Reading a minibinder interface with TtgW, swap by swap

The target is TtgW, a putative helix-turn-helix transcriptional regulator from Actinomycetes; the sequence used may be one domain of it.

Target sequence: MARSTAEETQRTRERVLQEAQAQFAARGYAGASLEEIATRASVTRGAVYHHFTNKSGLFQAVMGALQSQVAAEVRQAAENTGPDAEARLRAGCHAFVDAITEPSRLRILLVEAPSAVGWRAWREADAANSEVLLRGGLRECGVDAALIDAYVVQLSGAMNEAALWIADQRNSAESRTKSHRVLDAVLDSVQLACNGRE

Starting minibinder, 76 residues: SLVAQNIKNFQDDVADFPGDFRRLYRELRKARGKKRREIRQKIKQLRKDFKNFLKMQKKLHKKVVREERRLRRRNQ

The two are predicted to dock like this:
């Protein structure tokens, strides 16, 4: 009564997303229960289907929200670093590793997503968020335009594998420190390639 | 393909319903009074949700078939 139907529908959608994220993080895609998600969000299972179509559609919505959060954190880290393109790229890449290794994000985005929603949907969502920032950062550093796609694929792969390795090491401070140190060495090689062109 | 993925998604979602029904009927057998009435309402709602899910999935399947045909024409 105090809110419009459209406002209540949006709040319902948000509650379902929040509960879904928690359950996908705790139990994975296959182990998640739409009935339990609905119950915790105080809606029927039918309402979940109305908003998200099916379990895969709900997972895709959660995946997209998390990818947007990671991209926002990467952008913020780069913007906080000032005008030097190389420093901004470095700050963004380190922020990506930090943001995606948050345990719930990592499980959903790197472990569950490709098998849960299919390879194509996973690639499209990744390309729309963090890869845009990485591509832009490499361009600002003067990376050869002919090589940018290869750099994006290889750097993204390296950072994703570093994140998975940190998780395998139970998020230890040691594994995190080693991963960031190696990432700096990889980024140094990008800087050398840009400087060598000049 | 889009159609193959949609069929897999449908099968995964459908597979959860029998277990959810079995759990509610098990709870119903143990419940008395107000709790029993609450569980009956949940079972009734789950039946309604299943019917609506099937109706929605029929509409979705038609959309997915159209989209796959559209993508194949663009890729040719």
């Amino acid at each position: 009564m105090a809110r419009s139907t459209a406002e209540e529908t949006q709040r319902t959608r948000e509650r379902v997303l929040q509960e879904a994220q928690a359950q996908f993080a705790a139990r994975g895609y296959a182990g998640a229960s739409l009935e339990e998600i609905a119950t915790r969000a105080s809606v029927t299972r039918g309402a979940v289907y109305h908003h998200f179509t099916n379990k895969s559609g709900l997972f895709q919505a959660v995946m997209g929200a998390l990818q947007s959060q990671v991209a926002a954190e990467v952008r913020q880290a780069a913007e906080n670093t000032g005008p030097d393109a190389e420093a901004r790229l470095r700050a963004g890449c380190h922020a990506f590793v930090d943001a995606i290794t948050e345990p719930s994000r990592l499980r959903i985005l790197l472990v569950e997503a490709p098998s849960a929603v299919g390879w194509r949907a996973w690639r499209e969502a990744d390309a729309a968020n963090s890869e845009v920032l990485l591509r832009g950062g490499l361009r600002e550093c003067g990376v050869d335009a002919a090589l940018i796609d290869a750099y994006v694929v290889q750097l993204s792969g390296a950072m994703n594998e570093a994140a998975l390795w940190i998780a395998d090491q139970r998020n230890s401070a040691e594994s995190r420190t080693k991963s960031h140190r190696v990432l700096d060495a990889v980024l140094d090689s990008v800087q050398l390639a840009c400087n060598g062109r000049e | 393909s889009l159609v193959a993925q949609n069929i897999k998604n449908f099968q995964d979602d459908v597979a959860d319903f029998p277990g959810d029904f079995r759990r509610l009927y098990r709870e119903l057998r143990k419940a008395r009074g107000k709790k029993r009435r609450e569980i009956r309402q949940k079972i009734k709602q789950l039946r309604k949700d299943f019917k609506n899910f099937l109706k929605m999935q029929k509409k979705l399947h038609k959309k997915v078939v159209r989209e796959e045909r559209r993508l194949r024409r663009r890729n040719q």

The site spans helices and loops in the target's N-terminal region, where acidic E35, basic R45 and K55, and aromatic Y49 face the binder's two helices. At the start, binder helix 1 meets it through N9, D13, D16, F17 and D20, and helix 2 through Q45, D49, F53, M56 and Q57. All structures and binding effects here are computed predictions, not experimental findings. Each step makes one or more swaps in the best design so far, the incumbent, and is judged against it.

1. D13E+D49E+M56S changes both helices. Binder D13 hydrogen-bonds to target Y49 and the K55 backbone, binder D49 to the backbone of target R45 and G46, and binder M56 rests on target Y49 and T53. One would expect this variant to bind far more weakly than the incumbent. It has no reliable modelled placement. Longer acids may misalign the hydrogen bonds, but the three effects cannot be separated here.

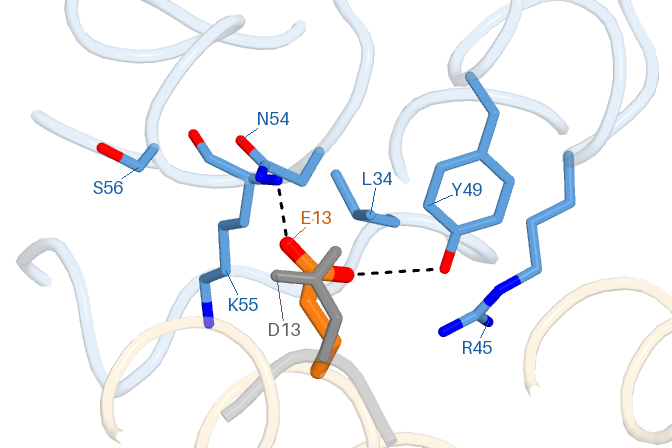
Binder D13E near target Y49, N54 and K55, with the old side chain gray, the new one orange and target residues blue. The close-ups each come from a single predicted structure, whose polar contacts are dashed; the text goes by what most predictions agree on, which may be fewer bonds.

2. D49E alone lengthens the binder acid that bonds to the backbone of target R45 and G46. Given this swap, the binder is predicted to bind worse. Its position becomes uncertain. Backbone groups have little freedom to follow a moving partner, so aspartate's shorter reach probably fits better.

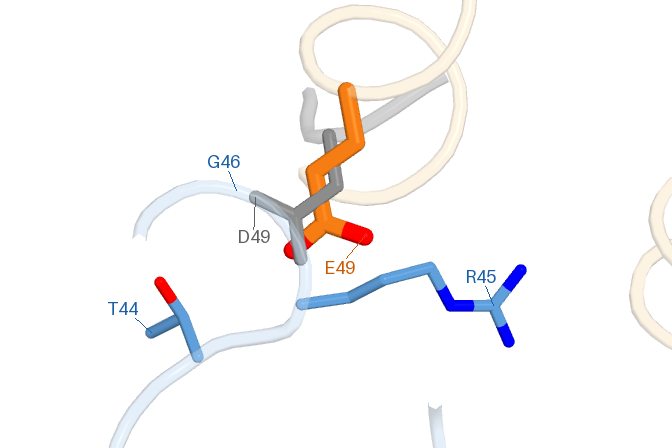
Binder D49E beside target T44, R45 and G46.

3. D49A+F53N+M56Q replaces that same aspartate and two hydrophobic binder residues lying against target Y49. The combination severely compromises predicted affinity. No dependable arrangement emerges. Removing a hydrogen-bond acceptor and making the tyrosine's neighbours polar could both contribute.

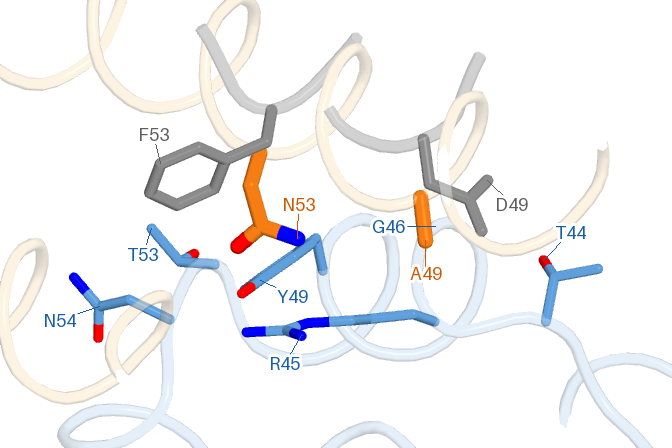
Binder D49A+F53N, overlaid on the earlier pose, near target R45, G46 and Y49.

4. L24H changes a helix 1 leucine with no lasting target contact. One would expect the variant to bind more tightly, and it becomes the incumbent. Binder H24 hydrogen-bonds to target E35, while binder K8 gains a bond to the backbone of target S115. Histidine can donate a hydrogen bond to a carboxylate, which leucine cannot, and this plausibly explains the gain.

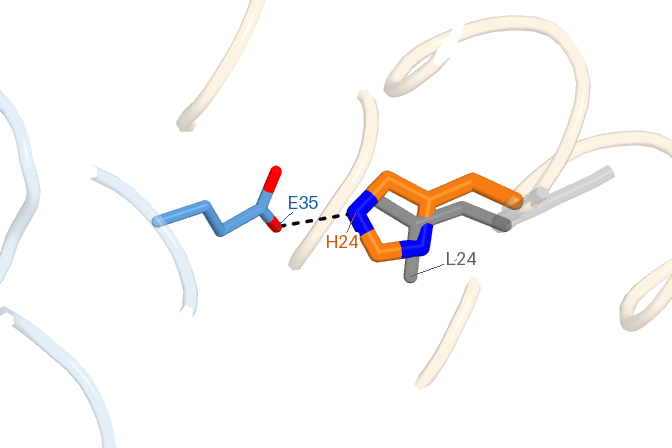
Binder L24H beside target E35.

5. L46A shortens a helix 2 leucine that only grazes target E35 and R45. With this swap, the binder is predicted to bind worse. Binder A46 makes no persistent contact, binder K8 loses its bond to target S115, and binder D20 no longer rests on target E35. The leucine may help position its neighbours in this design.

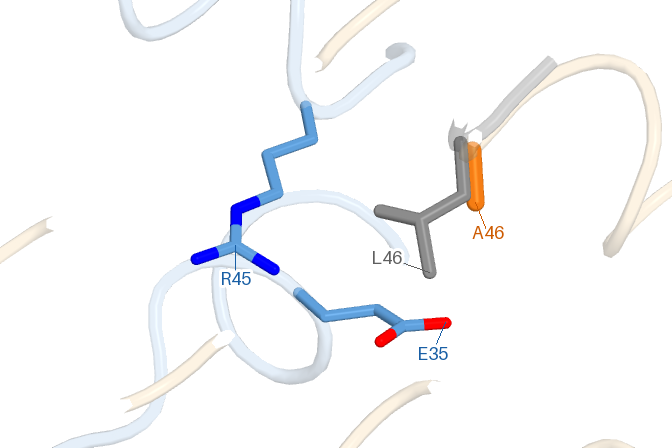
Binder L46A near target E35 and R45.

6. D13Q puts a longer, neutral amide where the binder's aspartate lies against target N54 and K55 and bonds to the latter's backbone. The swap sharply reduces predicted affinity. The model cannot place the binder with confidence, suggesting that this spot needs aspartate's length, its charge, or both.

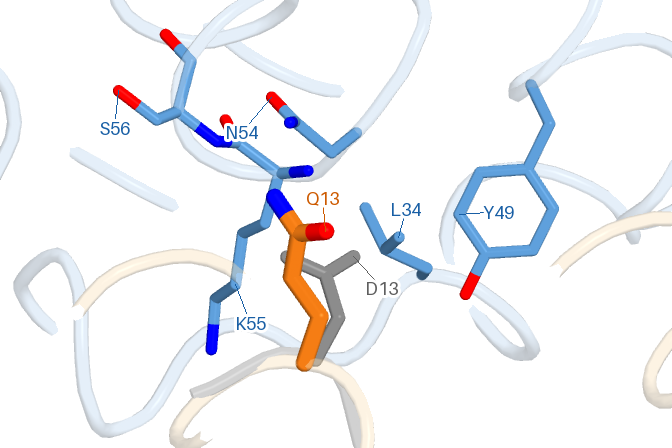
Binder D13Q, overlaid on the earlier pose, near target Y49, N54 and K55.

7. F53L exchanges the binder ring resting on target Y49 for a smaller hydrophobic group. One would expect tighter binding, and the swap is carried forward. Binder L53 still touches that tyrosine. On helix 1, D12 gains a hydrogen bond to target Y29 and N9 moves from target S56 to N54, while D13 and F17 lose packing against target K55 and Y49, respectively. The benefit may come from this resettling.

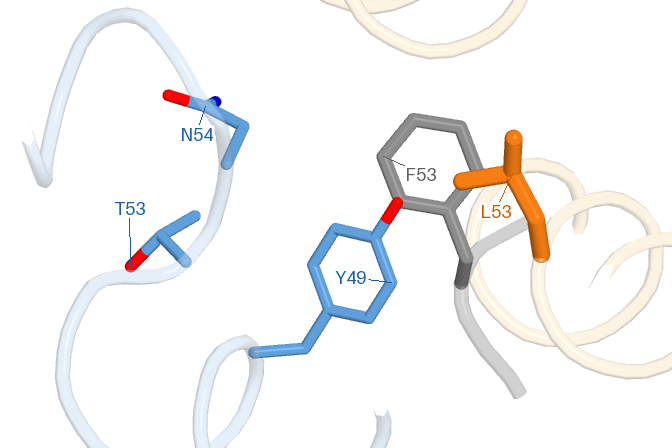
Binder F53L beside target Y49, T53 and N54.

8. K42F replaces a helix 2 lysine that just brushes target E35. Given this swap, the binder is expected to bind far worse. No trustworthy pose results. A rigid nonpolar ring may suit the acidic surroundings poorly, although so faint a contact hardly explains so large a loss.

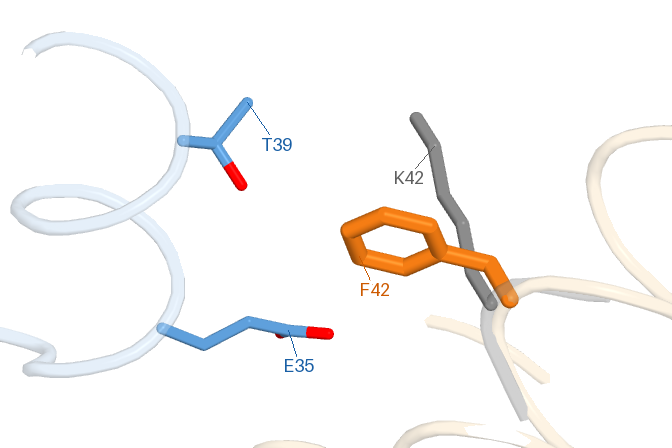
Binder K42F, overlaid on the earlier pose, near target E35 and T39.

9. D13Q is now made in the L53 incumbent, whose D13 touches target Y49 and N54 and bonds to the K55 backbone. The swap greatly compromises modelled affinity. Binder Q13 bonds instead to the backbone of target T53 and, through its own backbone, to target Y49, while binder D12 loses target Y29. New hydrogen bonds apparently do not make up for those displaced.

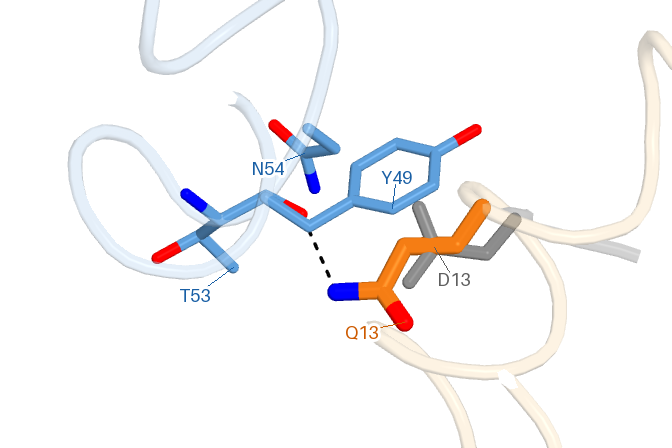
Binder D13Q near target Y49, T53 and N54, with the old binder overlaid on the new pose.

10. K35E+L46A+L53F alters helix 2, where K35 has no stable target contact, L46 grazes target E35 and R45, and L53 meets target Y49. One would expect much weaker binding. The binder shifts: its F53, F17 and D13 engage target Y49, but its D12 loses target Y29. Neither the new glutamate nor the alanine holds a contact, and no single swap can be blamed.

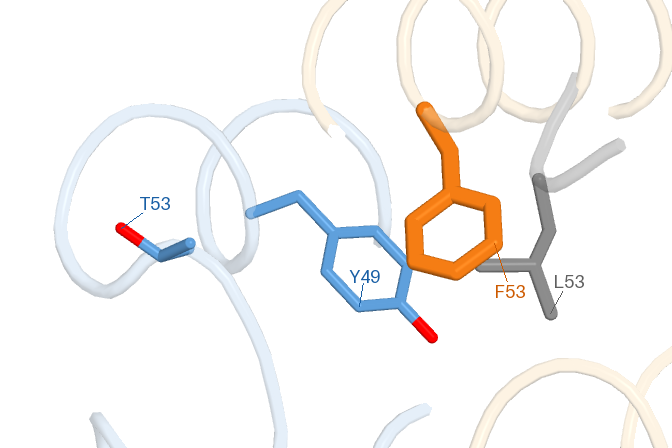
Binder L53F beside target Y49 and T53.

11. D13S puts a small hydroxyl in place of the binder carboxylate bonded to the backbone of target K55. With serine, the binder is predicted to bind far worse. Its placement is unresolved. Serine can hydrogen-bond, but presumably lacks the reach and charge needed here.

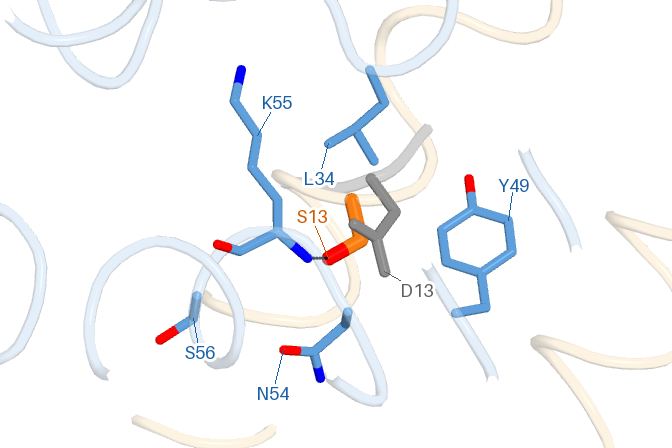
Binder D13S near target Y49, N54 and K55.

12. E27K reverses the charge of a helix 1 residue with no sustained target contact. The swap leaves predicted affinity about the same, so the incumbent stays. Binder K27 also remains free of the target, and binder D13 loses its packing against target Y49. A position outside the interface can probably accept either charge.

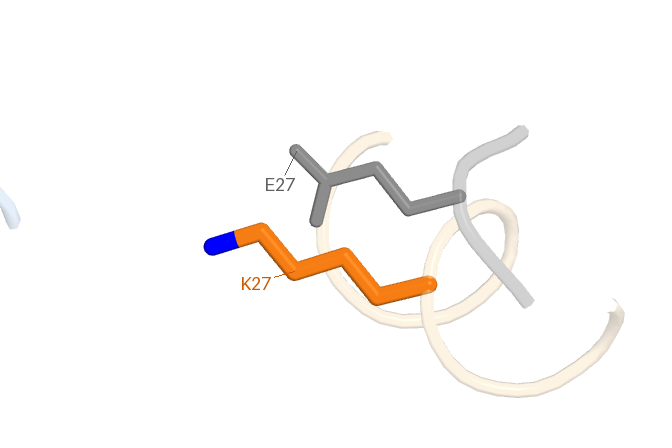
Binder E27K, with no target residue close enough to draw.

13. N9F+R23V+H24N changes three helix 1 residues: N9 touches target N54, R23 forms salt bridges with target E35 and E36, and H24 hydrogen-bonds to target E35. One would expect this variant to bind far more weakly. No convincing complex is found. Valine cannot pair with the glutamates, a plausible cost, but the other swaps may matter too.

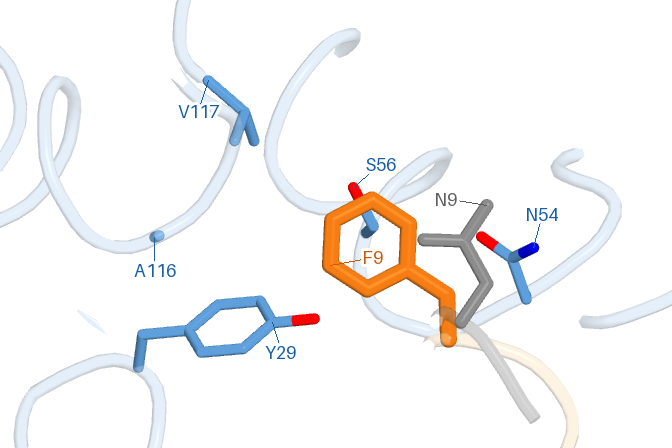
Binder N9F near target Y29, N54, S56 and A116.

14. D16W replaces a binder aspartate that bonds to the backbone of target L34 and forms a salt bridge with target K55. Given tryptophan, the binder is predicted to bind much worse. The model settles on no clear placement. The bulky, uncharged ring probably forfeits both interactions and crowds a polar niche.

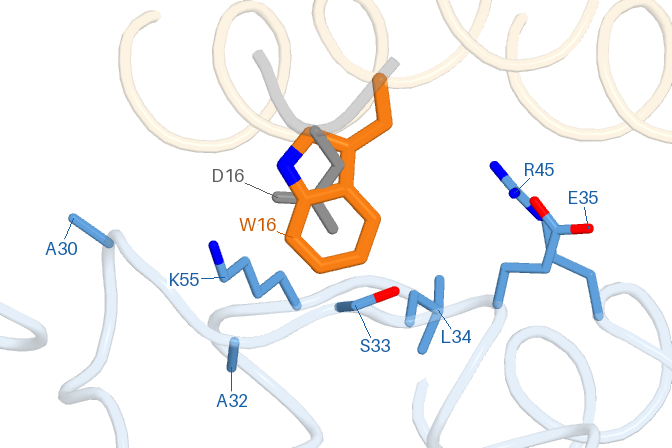
Binder D16W among target S33, L34, R45 and K55.

15. P18R+L46A+L53F changes binder P18, which has no regular target contact, binder L46, which skims target E35 and R45, and binder L53, against target Y49. The combination boosts predicted affinity and becomes the incumbent. Binder R18 holds no contact, A46 grazes target E35, and F53 meets target Y49. Binder D13 now hydrogen-bonds to that tyrosine and touches target K55, and binder D16 reaches target S33. Step 10 shares two of these swaps, hinting that replacing proline, which disrupts helical hydrogen bonding, steadies helix 1. However, P18R is not tested alone.

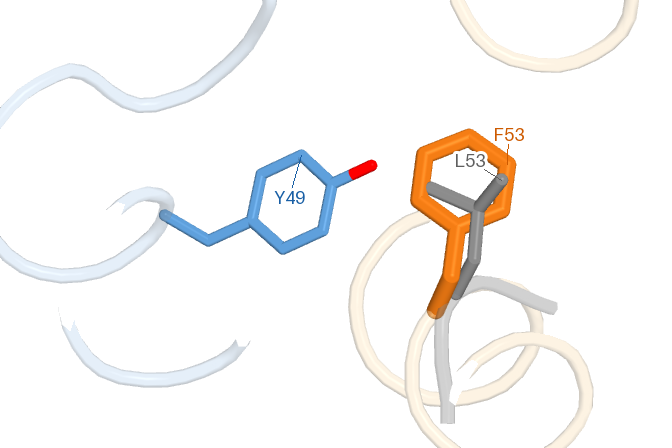
Binder L53F beside target Y49.

16. A46R puts a long, basic side chain where the binder's alanine lightly touches target E35. One would expect far weaker binding. Binder R46 forms a salt bridge with target E35 but also approaches target R45, and binder R23 and H24 lose packing against target E36 and E35, respectively. Repulsion and crowding seem to outweigh the new ion pair.

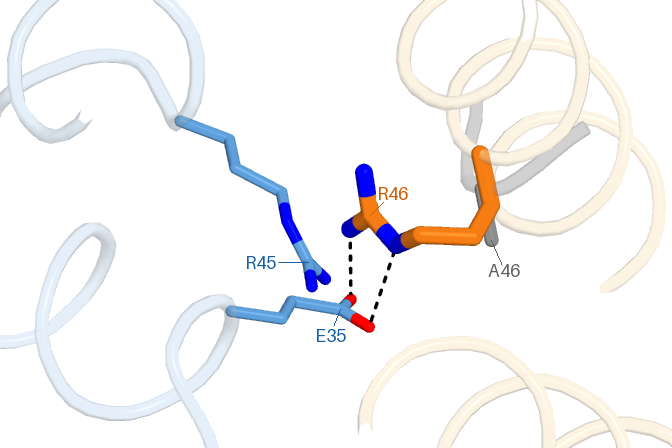
Binder A46R near target E35 and R45.

17. D16A+F17R+F53E replaces binder D16, now salt-bridged to target R45 and K55, binder F17, against target R45 and Y49, and binder F53, also against that tyrosine. With these swaps, the binder is predicted to bind far worse. It adopts no well-defined position. Lost salt bridges and new charges around an aromatic ring are plausible causes, though neither is isolated.

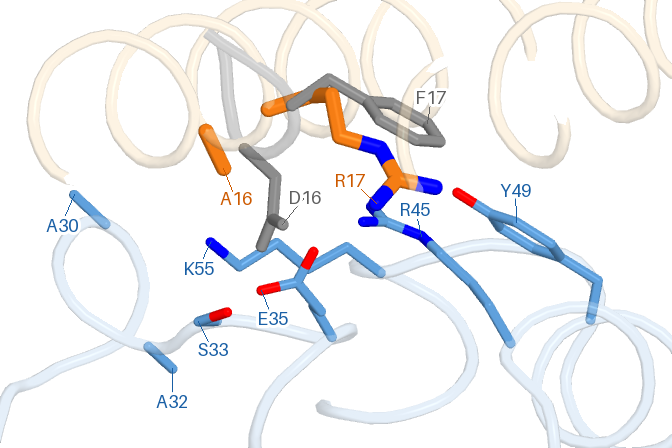
Binder D16A+F17R, overlaid on the earlier pose, near target R45, Y49 and K55.

18. F17W enlarges the binder ring lying against target R45 and Y49. The swap compromises predicted affinity. Binder W17 keeps both contacts and adds a hydrogen bond to the tyrosine, but binder D49 loses touch with target R45. The larger ring may disturb nearby packing by more than the extra bond repays.

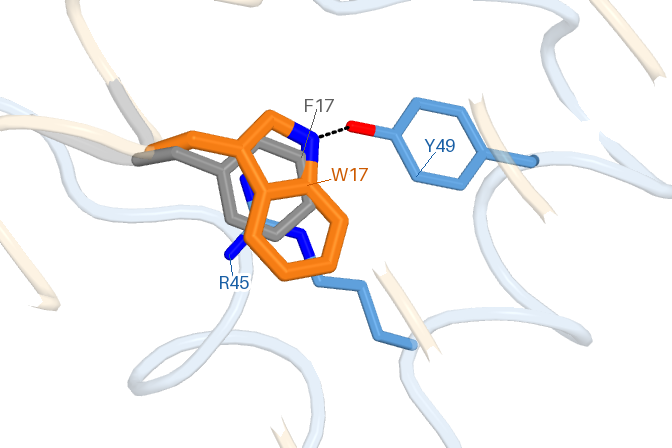
Binder F17W beside target R45 and Y49.

The best design overall comes from step 15. It differs from the start by P18R+L24H+L46A and is predicted to bind far better, with a confidently modelled interface.

Final sequence: SLVAQNIKNFQDDVADFRGDFRRHYRELRKARGKKRREIRQKIKQARKDFKNFLKMQKKLHKKVVREERRLRRRNQ

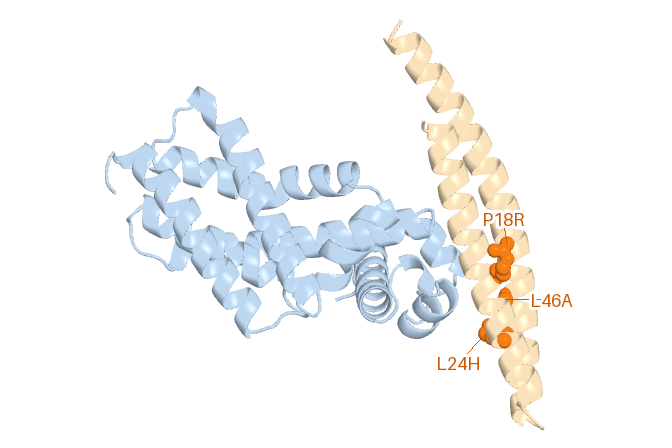
The final complex, target pale blue and binder pale orange, with side chains that differ from the start as orange spheres.

The predictions favor a row of short acids on binder helix 1: D12 for target Y29, D13 for target Y49 and the K55 backbone, D16 for target R45, K55 and the L34 backbone, and D20 for target S33 and R45. The evidence is strongest at binder position 13, where both glutamine and serine fare poorly. Further along, basic R23 and the hydrogen-bond donor H24 meet the target's acidic patch at E35 and E36.

Around target Y49, the predictions favor hydrophobic binder residues: phenylalanine over tryptophan at 17, phenylalanine or leucine at 53 depending on context, and methionine at 56, though that position changes only in combinations. Binder position 49 prefers aspartate to glutamate. Replacing binder P18 may help, whereas L46A is unfavorable alone and succeeds only in company. The binder swaps to avoid are tryptophan at 16, phenylalanine at 42, arginine at 46, and more generally those that add one bond at the expense of neighbouring contacts.